# Fitting a helical minibinder to a bacterial outer membrane protein

The target is a virulence-related outer membrane protein from Enterobacterales.

Target sequence: MKMKKTAAAALILAGSFLGGQSAMAESQTVSIGWAHSSIEDANDLNGVNLQYRYEFNSSWGLMGSFTWMEGDETVRGGFYKSDVKEKYYSLMAGPTWRINDWASLYGALGFANTDVKEHIRYDGGYSGEHSENVTSLAWGAGVMFNPVENLSLNVGYEGTNADYWGKTHAINGFSVGVGYRF

Its site spans two kinds of structure. A helical stretch near the target's N-terminus presents K5, A9, I12, L13 and F17, while its β-strands present L62, F66, Y89, L91 and F111, with F56 in a loop.

The binder has 67 residues, with two helices joined by a loop, and initially cannot be placed on the target with confidence.

Starting sequence: DVYLKAFLLVMYHLKLLHNAITDFFEADDDEDEEEEIKKFASDVRKIVKEFREKLAKLVEEAEKANQ

Folding the sequences together gives this model.
């Protein structure tokens, strides 16, 4: 059974960071979660969020985030039908700040890629396809909770402005995840 | 400024990782999937290694400045 490229990318990214962290006396957290966002003037996206956190000391750490989301919609007019598919992924990183034993904050910056494809079919059999792929600056912030030492919960926001088809589309999303801290 | 240097270092390598991911997702479906995965893994490993090396040097420089 072949894995999707998204799963392969996530595993390779995770493995590369985990494999190099053996010599430091600090905590690491691996999380997976659900991601949901909306594109301005379009439909919602849903997918997954992966996060890694590396704590340098009792106060500060570094986190990385990989988000993959997809959506589609169908628009029907009097003489045509249009199918639109959106694929989105982001890669972000930034500092984490531990407030106390059970709560932390993070802020992040990075890049997002938005791929939008439209297939238009007209009455009479004529059809066309429009596609665009754009990369944009992404930003995010969130909270991380440790109800117990080895459990992590996170809630986060990420946003970007994607310019495609002659217009800037704001994409705003949130994620909710659970992870293991070791 | 050490903080600016650290910020630029992070953003540069994050962009390199993003580019590698984009190339991986845009690869032709007719290509050998195993070869695409190997190339992506190699690119990621190189980027992460370079980042760690340069980050370690930046931290060393910052420690000297604080002595």
């Amino acid at each position: 059974m072949k894995m999707k490229k998204t799963a392969a990318a996530a595993l390779i990214l995770a493995g590369s960071f985990l494999g190099g962290q053996s010599a430091m006396a600090e905590s690491q957290t691996v999380s997976i979660g659900w991601a949901h966002s909306s594109i301005e003037d379009a439909n919602d996206l849903n997918g997954v969020n992966l996060q890694y956190r590396y704590e340098f000391n009792s106060s500060w750490g570094l986190m990385g985030s990989f988000t993959w989301m997809e959506g589609d919609e169908t628009v029907r007019g009097g003489f045509y039908k249009s199918d639109v598919k959106e694929k989105y992924y982001s890669l972000m990183a930034g500092p984490t700040w531990r407030i106390n034993d059970w709560a932390s904050l993070y802020g992040a910056l990075g890049f997002a890629n938005t791929d939008v494809k439209e297939h238009i079919r007209y009455d009479g059999g004529y059809s066309g396809e429009h596609s665009e792929n754009v990369t944009s600056l992404a930003w995010g912030a969130g909270v991380m909770f440790n109800p117990v030492e080895n459990l992590s919960l996170n809630v986060g926001y990420e946003g970007t402005n994607a310019d495609y088809w002659g217009k800037t589309h704001a994409i705003n999303g949130f994620s909710v995840g659970v992870g293991y801290r070791f | 400024d050490v903080y600016l240097k650290a910020f630029l270092l992070v953003m540069y390598h994050l962009k390199l990782l993003h580019n590698a991911i984009t190339d991986f997702f845009e690869a032709d479906d007719d290509e050998d999937e195993e070869e695409e995965i190997k190339k992506f893994a190699s690119d990621v490993r190189k980027i992460v290694k370079e980042f760690r090396e340069k980050l370690a040097k930046l931290v060393e420089e910052a420690e000297k400045a604080n002595q």

Nothing here has been measured: all structures and effects on binding are computational predictions. Each design makes substitutions in the parent, the best binder so far, and is compared with it.

## 1. T22L/V44F

The design carrying T22L/V44F is predicted to bind more weakly than the parent. Helix 1 trades a hydroxyl-bearing side chain for leucine, and helix 2 gains an aromatic ring. Both add nonpolar surface, but neither design nor parent has a reliable placement, so contacts cannot explain the loss. The parent is kept.

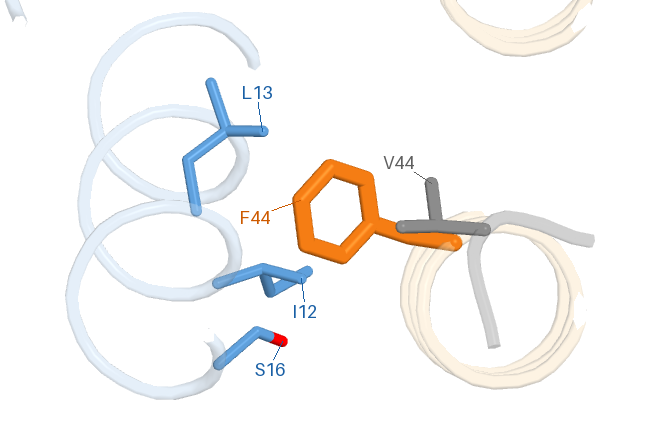
V44F is shown with target I12, L13 and S16, with the old side chain in gray, the new one in orange and target residues in blue. Dashes in these pictures mark polar contacts in a single prediction; the text counts only contacts that most of the models share.

## 2. I37L

I37L is predicted to be neutral. It moves a branch point in a helix 2 side chain while preserving size and hydrophobicity. The binder's position stays uncertain, and the substitution is not retained.

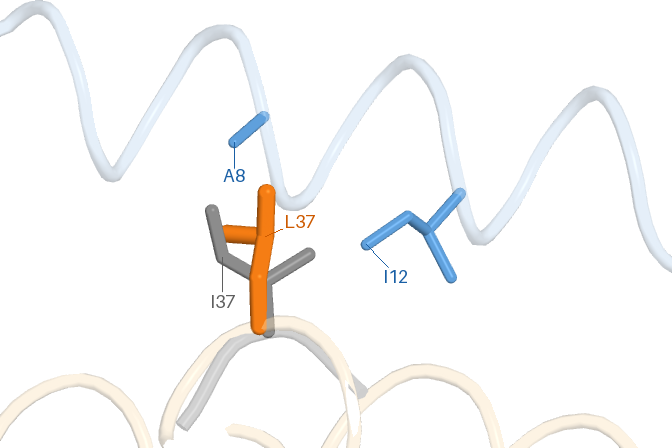
I37L is shown beside target A8 and I12.

## 3. E33G/F40I

With E33G/F40I, predicted affinity is essentially unchanged. Helix 2 loses a negative charge and an aromatic ring, gaining a flexible glycine and a branched aliphatic group. No defined interface emerges, and the parent stands.

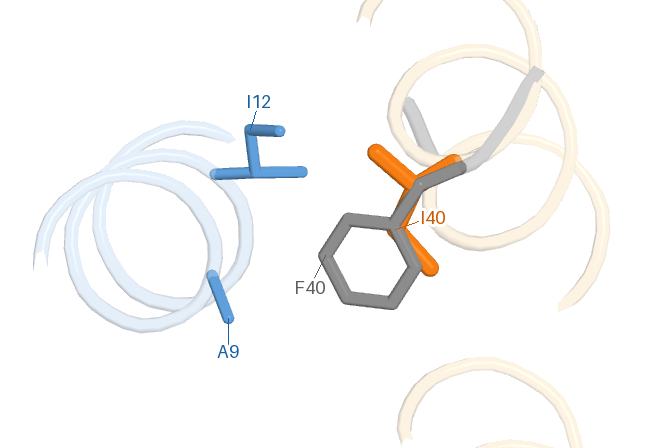
F40I appears with target A9 and I12.

## 4. F24Y

F24Y leaves predicted binding about where it was. Tyrosine keeps the ring near the end of helix 1 and adds a hydroxyl capable of hydrogen bonding, but no partner can be assigned while the placement is unresolved. The binder keeps F24.

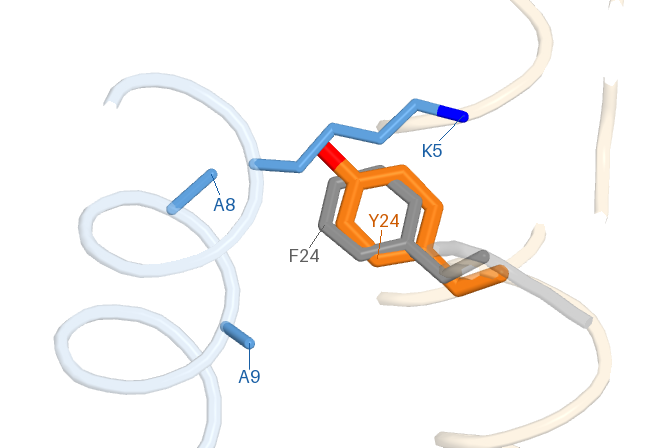
F24Y is drawn with target K5, A8 and A9.

## 5. R52Q

The R52Q design is predicted to bind about as well as the parent. Glutamine removes a positive charge from helix 2 while keeping the position polar. The complex remains ill defined, and the substitution is dropped.

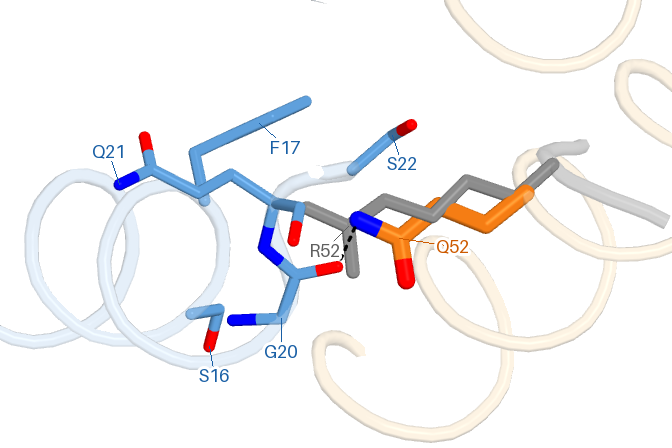
R52Q is shown with target S16, F17, G20, Q21 and S22.

## 6. L14V/E36D/R52D

Together, L14V/E36D/R52D are predicted to be neutral. All three side chains shorten, and the charge at position 52 reverses. Contacts can be assigned here, unlike in the parent: V14 in helix 1 rests on target L91 and F111, while in helix 2, D36 grazes target K5 and D52 lies against target S22. They bring no clear predicted advantage, so the parent stays.

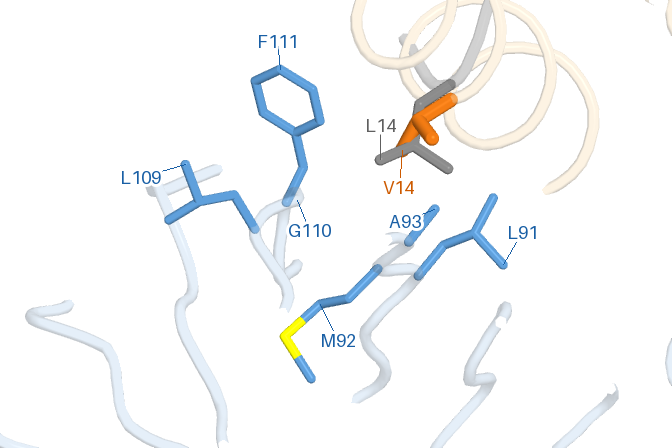
L14V appears among target L91, M92, A93, L109, G110 and F111.

## 7. F24G

Predicted affinity falls with F24G. Glycine removes the side chain and loosens the backbone, so the cost may lie in lost nonpolar surface or a less stable helix 1. Either would fit the tolerance of tyrosine here, though there is no trustworthy complex to check against. The design is set aside.

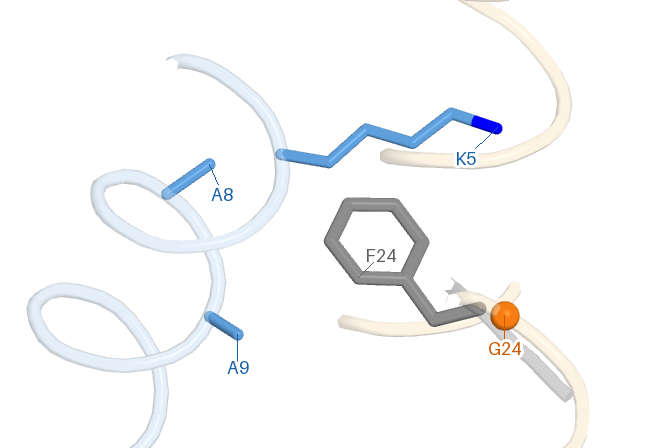
F24G is shown beside target K5, A8 and A9.

## 8. L17K/H18V/F25L

The combination L17K/H18V/F25L is predicted to be deleterious and is discarded. Helix 1 acquires a charge in place of a leucine and exchanges two rings for aliphatic groups. The binding geometry is uncertain, and the loss cannot be traced to any one substitution.

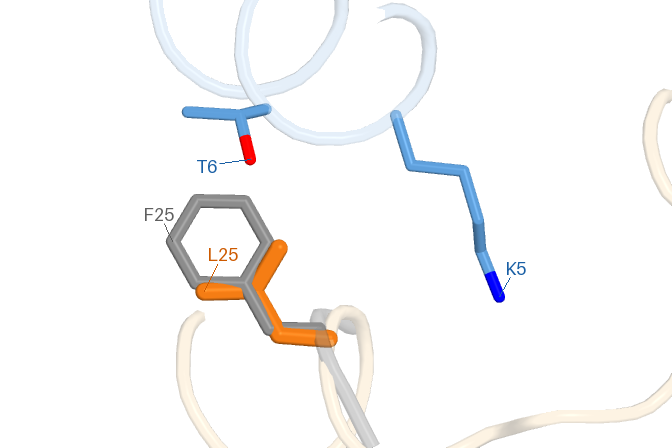
F25L is shown with target K5 and T6, the old binder superimposed on the new pose.

## 9. K15I/F24S/F25Y

K15I/F24S/F25Y lowers predicted affinity. Along helix 1, position 15 becomes nonpolar, 24 becomes small and polar, and 25 gains a hydroxyl. Losing the ring at 24 may contribute, as F24G suggests, but no dependable contacts support that inference. The parent is unchanged.

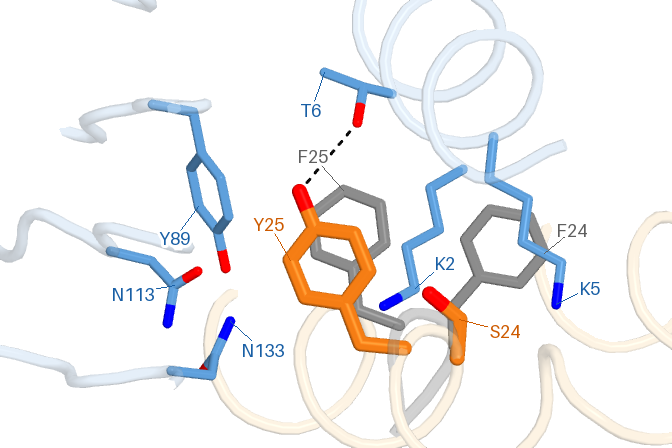
F25Y and F24S are drawn with target K2, K5, T6, Y89, N113 and N133, the old binder overlaid on the new pose.

## 10. M11H/I21N/F25M

A binder with M11H/I21N/F25M is predicted to bind more weakly. Two hydrophobic positions in helix 1 turn polar, and a rigid ring becomes a flexible chain. This could leave less surface suited to burial, although the model settles on no interface. None of the three is kept.

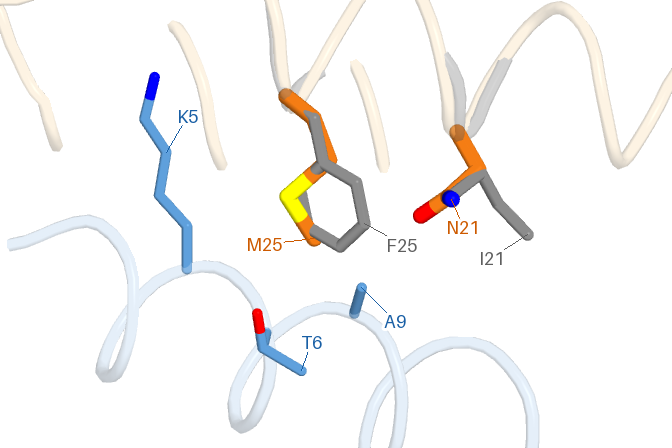
F25M and I21N appear with target K5, T6 and A9, the old binder aligned to the new pose.

## 11. K15I/R52K

Predicted affinity holds steady with K15I/R52K. Helix 1 loses a positive charge, while helix 2 keeps one on a different side chain. The binder still lacks a well-defined position, and the starting sequence remains the parent.

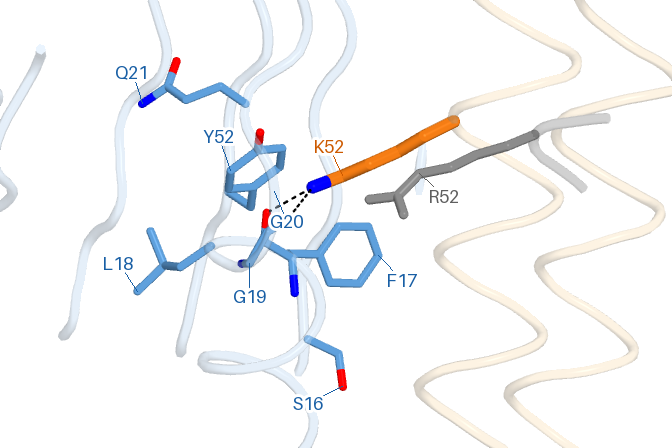
R52K is shown with target residues S16 to Q21 and target Y52.

## 12. H18F

The H18F design is predicted to bind far more tightly. Where the histidine had no assignable partners, F18 in helix 1 lies against target Y89, L91, F111, A112, N113 and T135.

Histidine has ring nitrogens that are costly to bury without hydrogen bonds, whereas phenylalanine offers a wholly nonpolar ring. That probably suits a strand surface lined by aromatic residues and leucine. Valine brought no such gain in design 8, perhaps because it is too small, though it was not tried alone. Here the credit belongs to a single substitution, and this design becomes the parent.

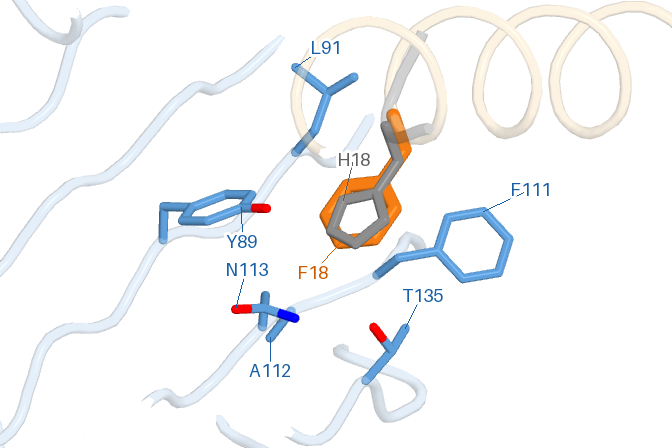
H18F is drawn among target Y89, L91, F111, A112, N113 and T135.

## 13. L17W/D29W

With L17W/D29W, predicted affinity falls sharply. In the parent, L17 of helix 1 touches both target F17 in the helical stretch and target L91 on the strands, while binder D29 in the loop has no stable partner. With the tryptophans, the binder can no longer be placed reliably. Crowding at position 17 is a plausible cause, but an effect of the loop substitution cannot be excluded. Both are rejected.

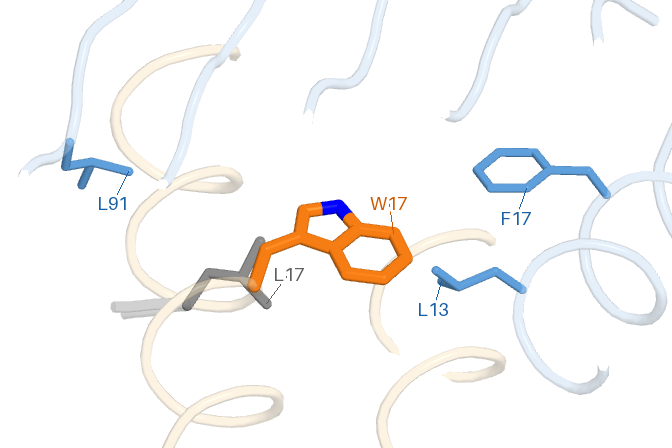
L17W appears with target L13, F17 and L91.

## 14. F25I/L55F

The modelled interface improves with F25I/L55F. At the end of helix 1, F25 contacted target K5, T6, A9, F66 and Y89 and made a backbone hydrogen bond to target K2. The smaller I25 keeps only target K5, T6 and Y89, while neighbouring binder E26 gains a hydrogen bond to target N133.

In helix 2, L55 merely brushed target F56, whereas F55 sits against both that ring and target L62. The added reach may anchor this part of the helix, but the two contributions cannot be separated. Both substitutions join H18F in the parent.

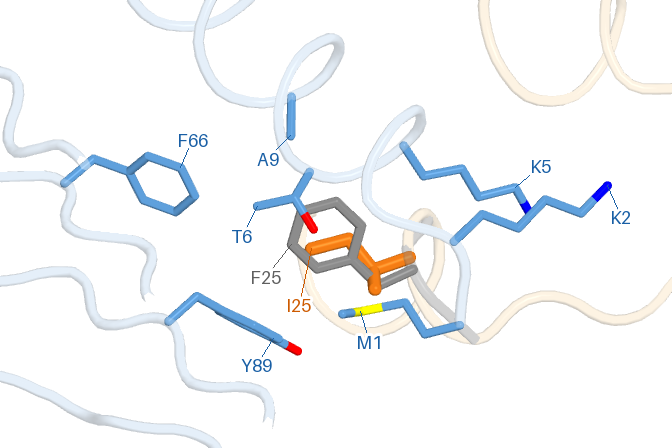
F25I is shown with target M1, K2, K5, T6, A9, F66 and Y89.

## 15. V10F

V10F is predicted to be strongly deleterious. Valine in helix 1 rests on target L62, but the phenylalanine meets target A93 instead. The effects spread: binder F51 also leaves target L62, binder F24 loses its backbone hydrogen bond to target K5, and binder R52 loses its hydrogen bond to the backbone of target F17.

New contacts from binder L17 and F40 to target L13 do not compensate. The ring is probably too large for this position and shifts both helices, so V10 is retained.

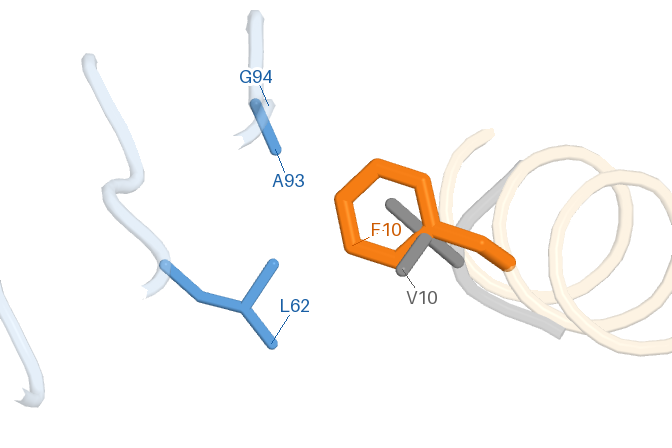
V10F is drawn beside target L62, A93 and G94.

## 16. E36D/F51K

The E36D/F51K design is predicted to bind much more weakly. In the parent's helix 2, E36 forms a salt bridge with target K5 and F51 covers target L62; after substitution, no credible arrangement remains. Aspartate may be too short for the bridge, and lysine would bring a charge to a nonpolar contact. E36D was part of neutral design 6, but that parent had no defined bridge to lose. Neither substitution is isolated, and neither is kept.

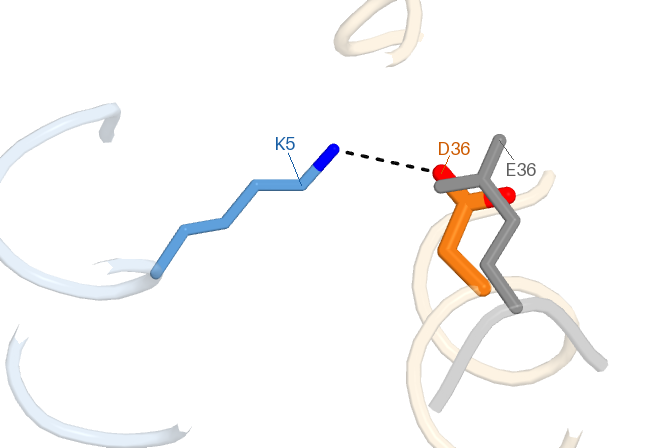
E36D is shown with target K5.

## 17. I25L/F55Y

The modelled interface deteriorates markedly with I25L/F55Y. Binder L25 still meets target K5 and Y89 but loses target T6, while binder Y55 keeps target F56 but loses target L62. Altered branching may spoil the first fit, and a hydroxyl may be unwelcome in the nonpolar surroundings of the second. These modest contact changes only partly explain so large a loss. The parent stands.

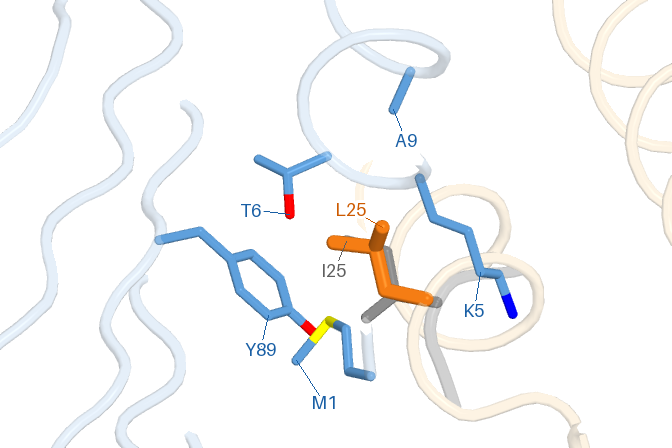
I25L appears with target M1, K5, T6, A9 and Y89.

## 18. L14T/I37L/V59L

Predicted affinity rises with L14T/I37L/V59L. In helix 1, T14 keeps target L91 and F111 but gives up target M92 and A93. In helix 2, L37 settles against target I12, which isoleucine hardly reached, and L59 preserves valine's contact with target F56. Elsewhere, binder V10 gains target A93 and binder F55 gains target Y54.

A smaller residue at 14 may let the helices seat differently. However, I37L alone and L14V within design 6 brought no predicted gain to the starting sequence, so no single substitution can be credited. All three are carried forward.

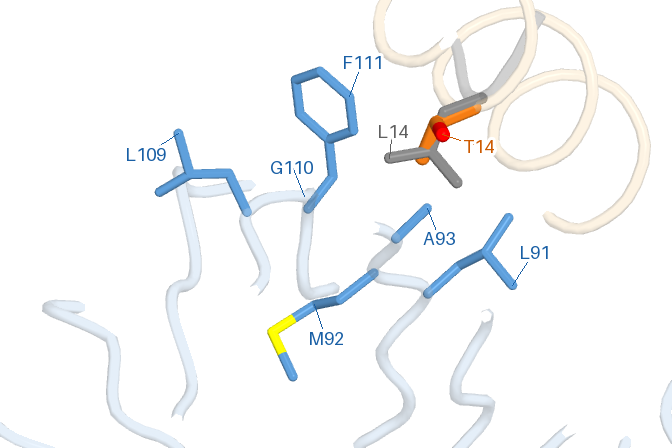
L14T is shown among target L91, M92, A93, L109, G110 and F111.

## What the target asks of a binder

Design 18 is the best overall. It carries L14T/H18F/F25I/I37L/L55F/V59L, has a confidently modelled interface, and is predicted to bind far more tightly than the starting binder.

Final sequence: DVYLKAFLLVMYHTKLLFNAITDFIEADDDEDEEEELKKFASDVRKIVKEFREKFAKLLEEAEKANQ

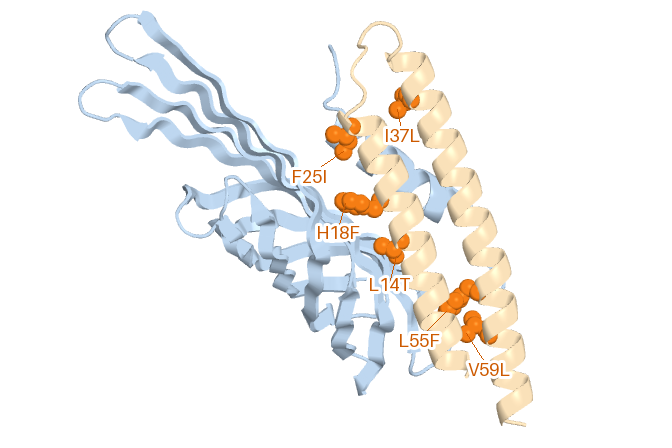
The final complex shows the target in pale blue and the binder in pale orange, with side chains that differ from the start as orange spheres.

The predictions favor a largely nonpolar face that engages both the target's strands and its helical stretch. The clearest preference is for phenylalanine at binder position 18, against target Y89, L91 and F111. Nearby, the binder's aliphatic L17 and I21 cover target L91, and its I25 spans target K5, T6 and Y89. On helix 2, L37, F40 and V44 gather around target I12, while F51, F55 and L59 cover the patch formed by target Y54, F56 and L62. Support for binder T14, I25, L37, F55 and L59 comes only from combined substitutions.

Polar contacts supplement this packing. Binder E36 pairs with target K5, and binder T22, E26 and R52 hydrogen-bond to target Y89, N133 and the F17 backbone, respectively.

Added bulk is not favored everywhere. The predictions prefer a compact valine to phenylalanine at binder position 10, and a ring to glycine at 24. Less directly, they argue against tryptophan at 17, leucine at 25, a shortened acid at 36, lysine at 51 and tyrosine at 55. They favor hydrophobic side chains sized to each patch, with charges and hydroxyls placed where the target offers a partner.